The surface our nanobody covers lies on a bacterial helix-turn-helix transcriptional regulator. It takes in a proline-rich loop, the strands on either side of it, and parts of the neighboring helices.

The target sequence is: MDFILRMLMGPWTTYILYNLKTHGPQRFGELRRRVSGISAKMLTERLRTLEGASLVRRHYEATIPPKVTYSLTQRGHELDGVLANLAEIGARWEAEDAAQRSQRTADLKAAD

The starting nanobody is: QVQLQESGGGLVQAGGSLRLSCAASGNISNIAATGWYRQAPGKERELVAGILRGGSTLYADSVKGRFTISRDNAKNTVYLQMNSLKPEDTAVYYCAVIKLVDDYTDEVKLYWGQGTQVTVSS

Predicted complex (target, then binder):
Amino acid sequence: MDFILRMLMGPWTTYILYNLKTHGPQRFGELRRRVSGISAKMLTERLRTLEGASLVRRHYEATIPPKVTYSLTQRGHELDGVLANLAEIGARWEAEDAAQRSQRTADLKAAD
Amino acid sequence: QVQLQESGGGLVQAGGSLRLSCAASGNISNIAATGWYRQAPGKERELVAGILRGGSTLYADSVKGRFTISRDNAKNTVYLQMNSLKPEDTAVYYCAVIKLVDDYTDEVKLYWGQGTQVTVSS
Repeated sequence: MDFILRMLMGPWTTYILYNLKTHGPQRFGELRRRVSGISAKMLTERLRTLEGASLVRRHYEATIPPKVTYSLTQRGHELDGVLANLAEIGARWEAEDAAQRSQRTADLKAAD
Repeated sequence: QVQLQESGGGLVQAGGSLRLSCAASGNISNIAATGWYRQAPGKERELVAGILRGGSTLYADSVKGRFTISRDNAKNTVYLQMNSLKPEDTAVYYCAVIKLVDDYTDEVKLYWGQGTQVTVSS
């Protein structure tokens, strides 16, 4: 339990894993565009860490130009259900929070 | 900055041969590949042949068996030997150096030569 919690605590880590689960194998530029706001340096550091933990596979193709693709390993895919549950919870909380903001705005207008 | 100097183009009869040279200078660190591209009038620039850092070579199907890419590391020069030339090989040929941005991703920067005209008359 400690290993996976420490891994998931890293900045952007859950975002990266979720994107790889959802969209499959991706090149660095594709993944960076989907993980909005991440710097190239941070994405590189996170991908190196995830590869070192055997959660991400880096696949090099010796073409011209070279092509590198990042994907979840079989071990990384064991997180698919966890990531899906996190996404479901997050969507529900965002909907609840948006509804509360709308109700508070409506309440303030009625009090005038 | 990478500077590329191409040479060896010209006019040749069908069935003839030419040898293109591409000498690289400047900041030549982190080169992943050197390649020859060509662009015929009205067409997109296409890869003709390339040589990877490890020495492996790649060729377009249209030139396999006729063209040979080679490298002289002491001179930082890449050659394209073009044999059995056909009129459809007529194009401007560009040398390109492909540098890695870093050692982990496939982000690259391409540096282009000025181009050398190859014209194959029928």

Residues are numbered sequentially along each chain, with no antibody numbering scheme. All the structures and binding outcomes here are computed, and none is measured.

At the outset, the binder's A33, L47, L52 and L58 gather around target I64, while its A32, I98 and V108 meet the target's prolines, P65 and P66. Binder residues 103 to 107, in CDR3, reach across to the helices and strands. Every mutation is in the binder, and each variant is compared with the best design so far, which we call the template.

We begin with L52M and I98R, a pair predicted to weaken binding sharply. In the template, L52 in CDR2 rests against target A62 and I64, and I98 in CDR3 against target P65. The variant cannot be placed reliably, so its contacts are unknown. A charged arginine may be a poor neighbor for a proline ring, but we cannot separate its effect from the methionine's.

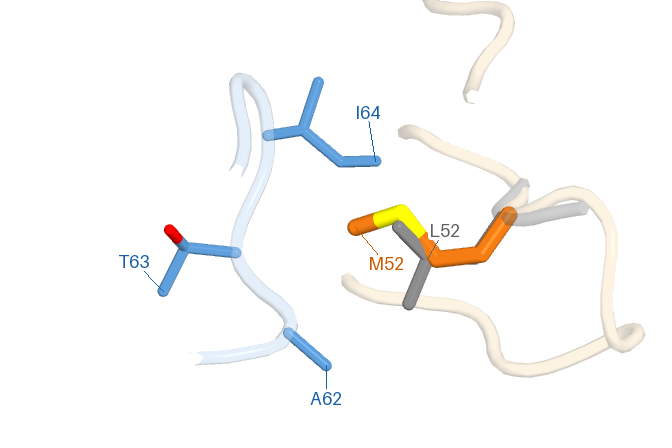
L52M near target A62, T63 and I64, with the variant laid onto the template's pose; close-ups show the old side chain in gray, the new in orange and the target in blue. Each close-up shows one of several predicted models, with close polar atoms joined by dashes; the text counts only contacts that most of the models share.

Next come L58Y and L100R, which the calculation favors. In CDR2, L58 lies against target T63 and I64, whereas the tyrosine only brushes I64. In CDR3, L100 grazes target P66, and the arginine sits near target R58, another positive charge. These contacts do not explain the gain, and neither mutation can claim it alone. Both go into the template.

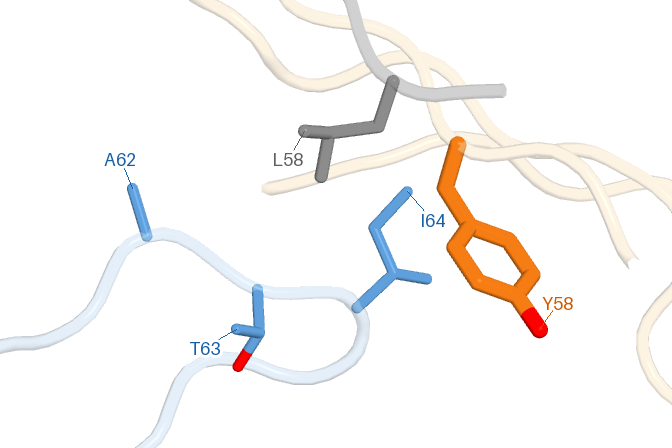
L58Y with target A62, T63 and I64.

Y104Q with E107I, both in CDR3, is strongly disfavored. The binder's Y104 nestles among target T44, L47, R48, R58 and Y70. It hydrogen-bonds to target E51 and the backbone of target L47 and R48, while its own backbone bonds to R58 and Y70. The binder's E107 leans on target F28. The variant has no dependable pose. Losing the tyrosine ring is a plausible cause, though the isoleucine may contribute.

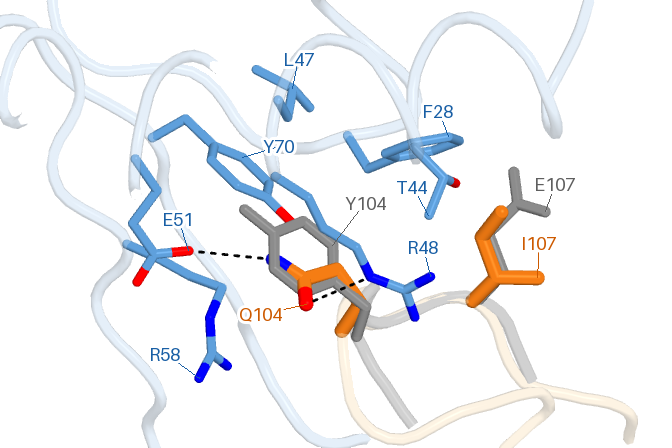
Y104Q and E107I with target F28, T44, L47, R48, E51, R58 and Y70.

L110F, also in CDR3, is predicted to strengthen binding. The leucine has no consistent contact with the target, but the phenylalanine reaches target P65, and the binder's A32 regains a contact with target P66. Aromatic faces sit well against proline rings, which probably accounts for the gain. F110 joins the template.

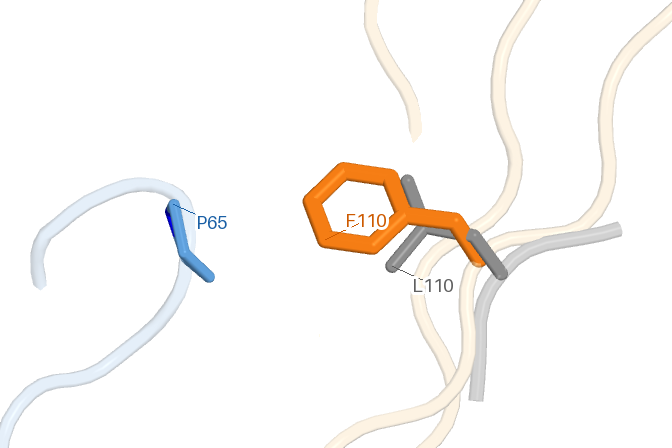
L110F with target P65.

With L52F alone, predicted binding weakens greatly. The phenylalanine keeps the leucine's contacts with target A62 and I64 and adds T63, so touching more of the target is no guarantee of improvement. The ring may be too bulky or rigid to sit comfortably against this loop.

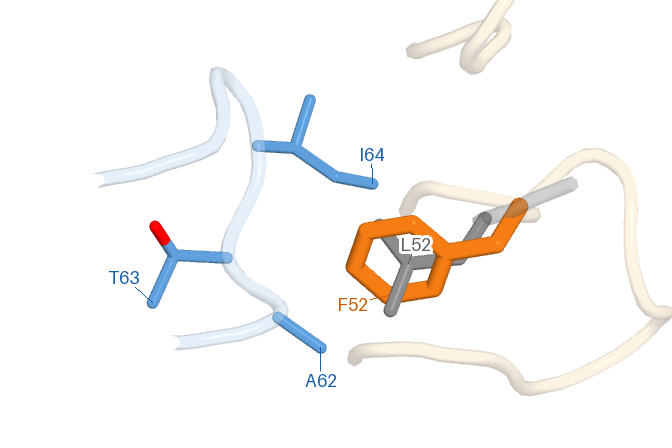
L52F with target A62, T63 and I64.

The calculation heavily disfavors Y104D, and gives it no trustworthy pose. Aspartate is too short to fill the tyrosine's place between helix and strands, and it could bring a negative charge close to target E51. Since this mutation stands alone, it points to Y104 as an anchor, in keeping with the glutamine variant.

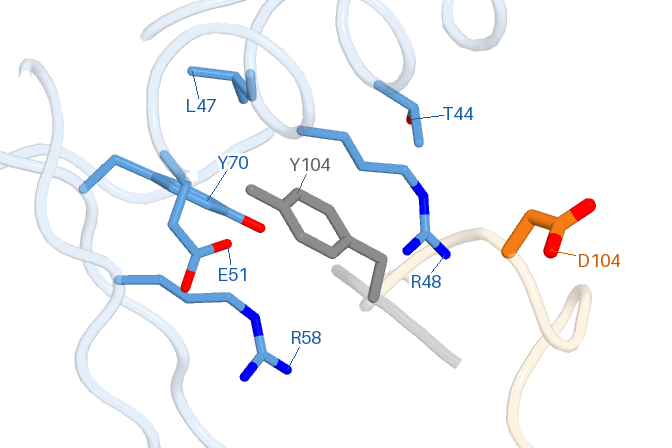
Y104D, laid onto the template's pose, with target T44, L47, R48, E51, R58 and Y70.

Combining L52F with the reversion Y58L is predicted to weaken binding. F52 again touches target A62, T63 and I64, and the restored leucine lies against T63 and I64, where tyrosine makes only glancing contact with I64. Elsewhere, the binder's A32 loses target P66 and its I98 loses P65. The penalty is smaller than for L52F alone, perhaps because leucine leaves more room for the ring.

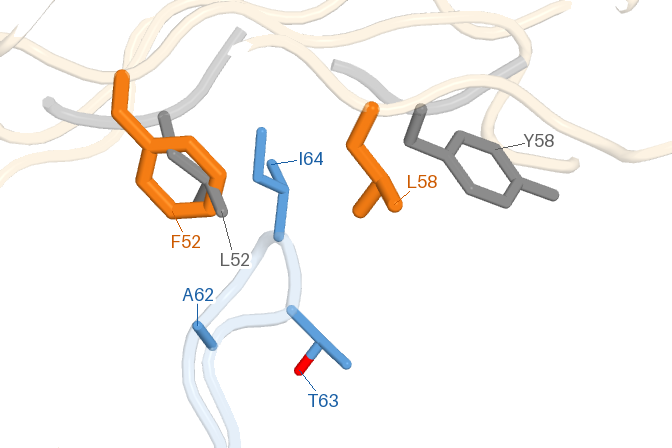
L52F and Y58L with target A62, T63 and I64.

L52Q leaves predicted binding about the same. Glutamine preserves the leucine's contacts with target A62 and I64 and adds a hydrogen bond to the A62 backbone. That bond may just repay the cost of taking a polar group out of water. The position seems to accept a flexible polar side chain, but the template keeps leucine.

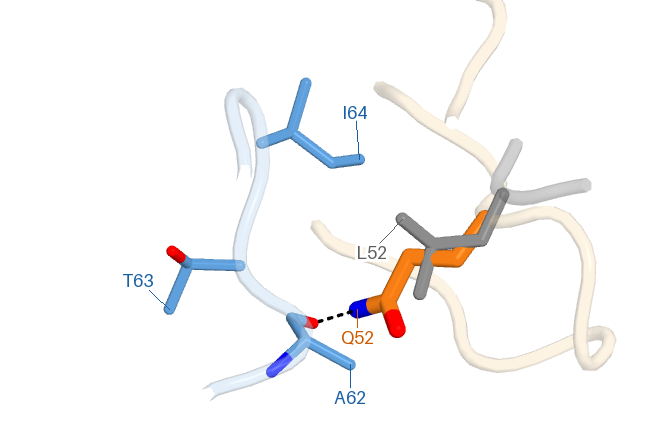
L52Q with target A62, T63 and I64.

G54R, in CDR2, is neither favored nor disfavored. Neither glycine nor arginine makes lasting contact with the target, so the new side chain presumably sits in solvent. We stay with glycine.

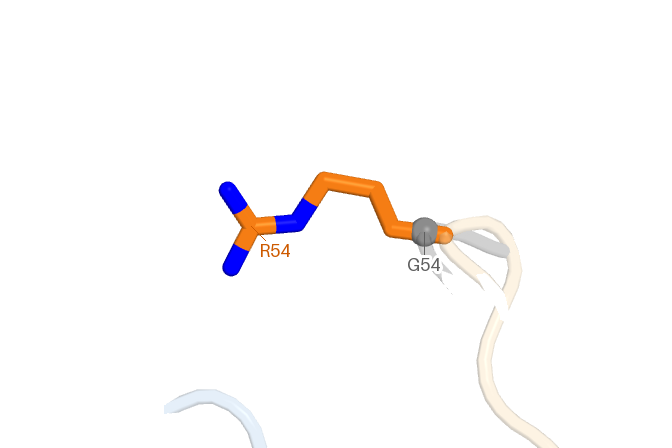
G54R, with no target residue close enough to be drawn.

For T105V in CDR3, the prediction is much weaker binding. Valine has nearly the shape of threonine and still touches target F28, yet the salt bridge from binder D103 to target R48 disappears. One possibility is that the threonine hydroxyl helps hold CDR3 in shape, and a methyl group cannot do that job.

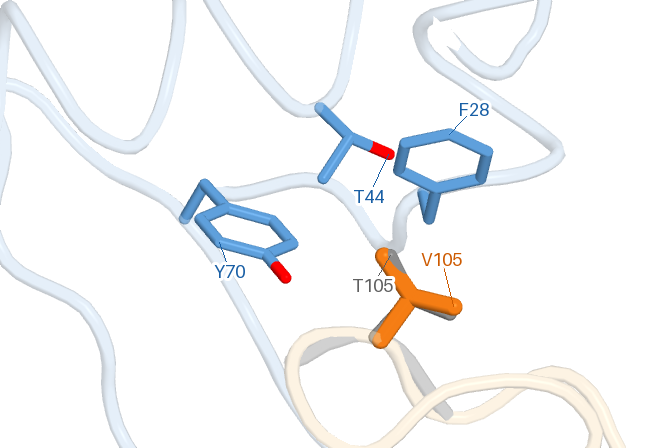
T105V with target F28, T44 and Y70.

S29F, in CDR1, is strongly disfavored. Neither side chain holds a contact with the target, but the interface rearranges. The binder's R100 moves from target R58 to Y60 and P66, and its A32 loses P66. Binder D103 gives up its salt bridge with target R48 and gains a backbone hydrogen bond to R58. The effect looks indirect, possibly passing through the shape of CDR1.

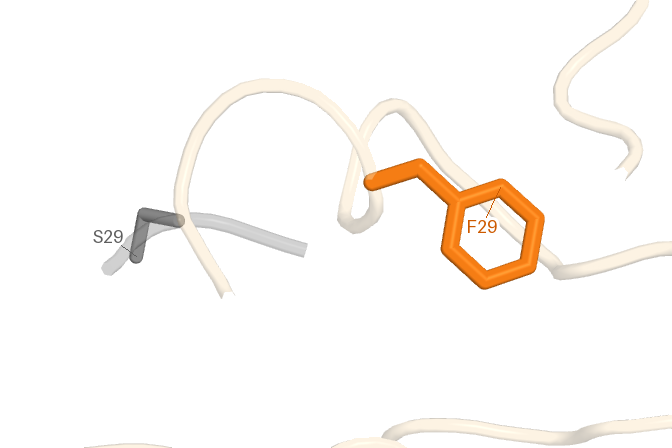
S29F, with the old binder laid onto the new pose and no target residue close enough to be drawn.

Together, L52F and G54R are predicted to weaken binding substantially. F52 once more adds target T63 to the A62 and I64 contacts, and position 54 stays clear of the target. Given how each mutation behaves alone, the phenylalanine is the likely cause.

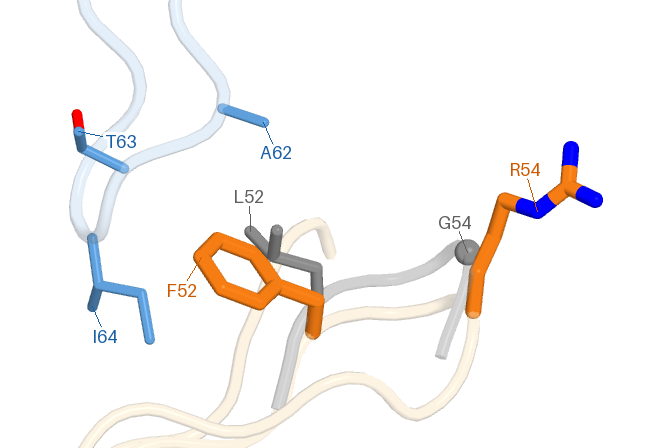
L52F and G54R with target A62, T63 and I64.

D106A, in CDR3, brings a large drop in predicted binding. The aspartate forms a salt bridge with target R27, lies against K67 and V68, and hydrogen-bonds to the V68 backbone. Alanine keeps only the contact with V68. The binder's D103 also trades its salt bridge with target R48 for a backbone bond to R58, and its R100 leaves R58. The carboxylate at 106 appears to fasten this stretch of CDR3.

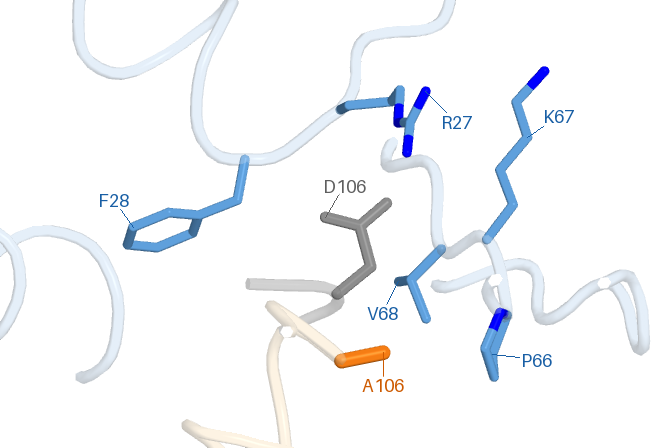
D106A with target R27, F28, P66, K67 and V68.

The calculation weighs heavily against I98F with D106L. F98 adds target I64 to the isoleucine's P65 contact. L106 touches target Y60 and V68, but lacks the aspartate's salt bridge and hydrogen bond. The binder's A32 and A33 come away from target P66 and I64, and its R100 from R58. Losing the carboxylate fits the alanine result, although the larger ring at 98 may share the blame.

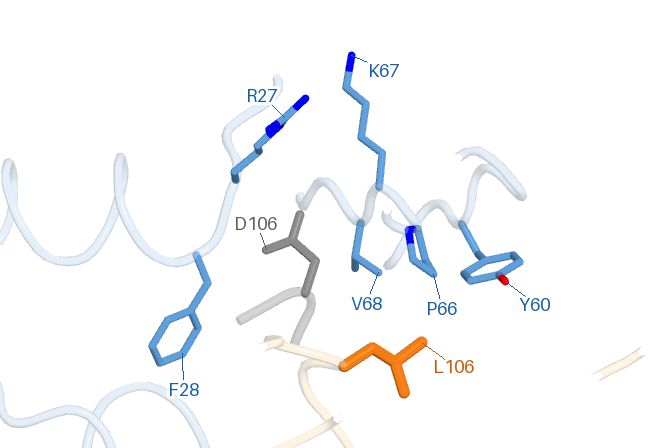
D106L with target R27, F28, Y60, P66, K67 and V68.

G50M with T105Y is expected to weaken binding severely. In the template, G50 in CDR2 just skims target I64, and T105 sits against target F28. The variant's placement is too uncertain to read contacts from. Both mutations add bulk close to the target, and either might crowd it.

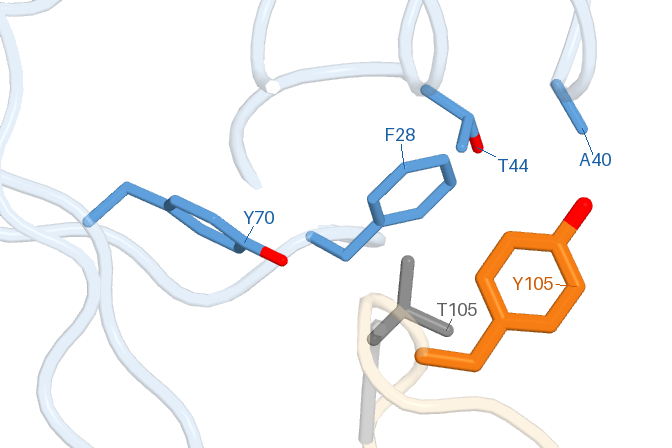
T105Y with target F28, A40, T44 and Y70.

L52F paired with I98W is also strongly disfavored. Aromatic rings replace the leucine beside target A62 and I64 and the isoleucine beside target P65, and no reliable pose emerges. L52F is costly by itself, so we cannot say what the tryptophan adds.

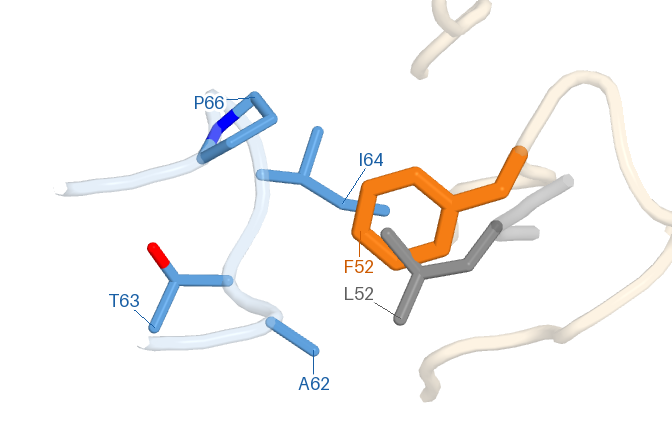
L52F with target A62, T63, I64 and P66.

The best design overall therefore carries L58Y, L100R and L110F. The calculation favors it far above the starting nanobody, with moderate confidence in the modelled interface.

Its sequence is: QVQLQESGGGLVQAGGSLRLSCAASGNISNIAATGWYRQAPGKERELVAGILRGGSTYYADSVKGRFTISRDNAKNTVYLQMNSLKPEDTAVYYCAVIKRVDDYTDEVKFYWGQGTQVTVSS

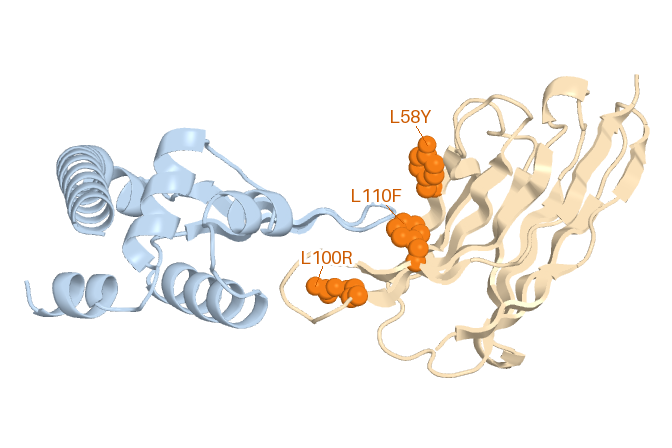
The whole final complex, with the target in pale blue, the binder in pale orange and the side chains that differ from the start as orange spheres.

So what does this target want from a binder? The predictions favor a CDR3 with tyrosine at 104, filling the space among target T44, L47, R48, R58 and Y70 and bonding to E51. They favor threonine at 105 against target F28, and aspartate at 106 to pair with target R27 and bond to the V68 backbone. The salt bridge from binder D103 to target R48 vanishes in several disfavored variants, so it seems worth preserving, though D103 itself is never mutated.

Along the target's loop, the predictions favor phenylalanine at binder position 110 against P65, and leucine or glutamine at 52 against A62 and I64. Isoleucine is the safer choice at 98, although its replacements appear only in pairs. The binder's Y58 and R100 are supported only together.

The changes to avoid, by these predictions, are phenylalanine at binder position 52 or 29, aspartate in place of Y104, and nonpolar substitutes for T105 or D106. Added bulk is favored where it reaches the target's P65 from position 110, while the heart of CDR3 fares best with the polar groups it already has.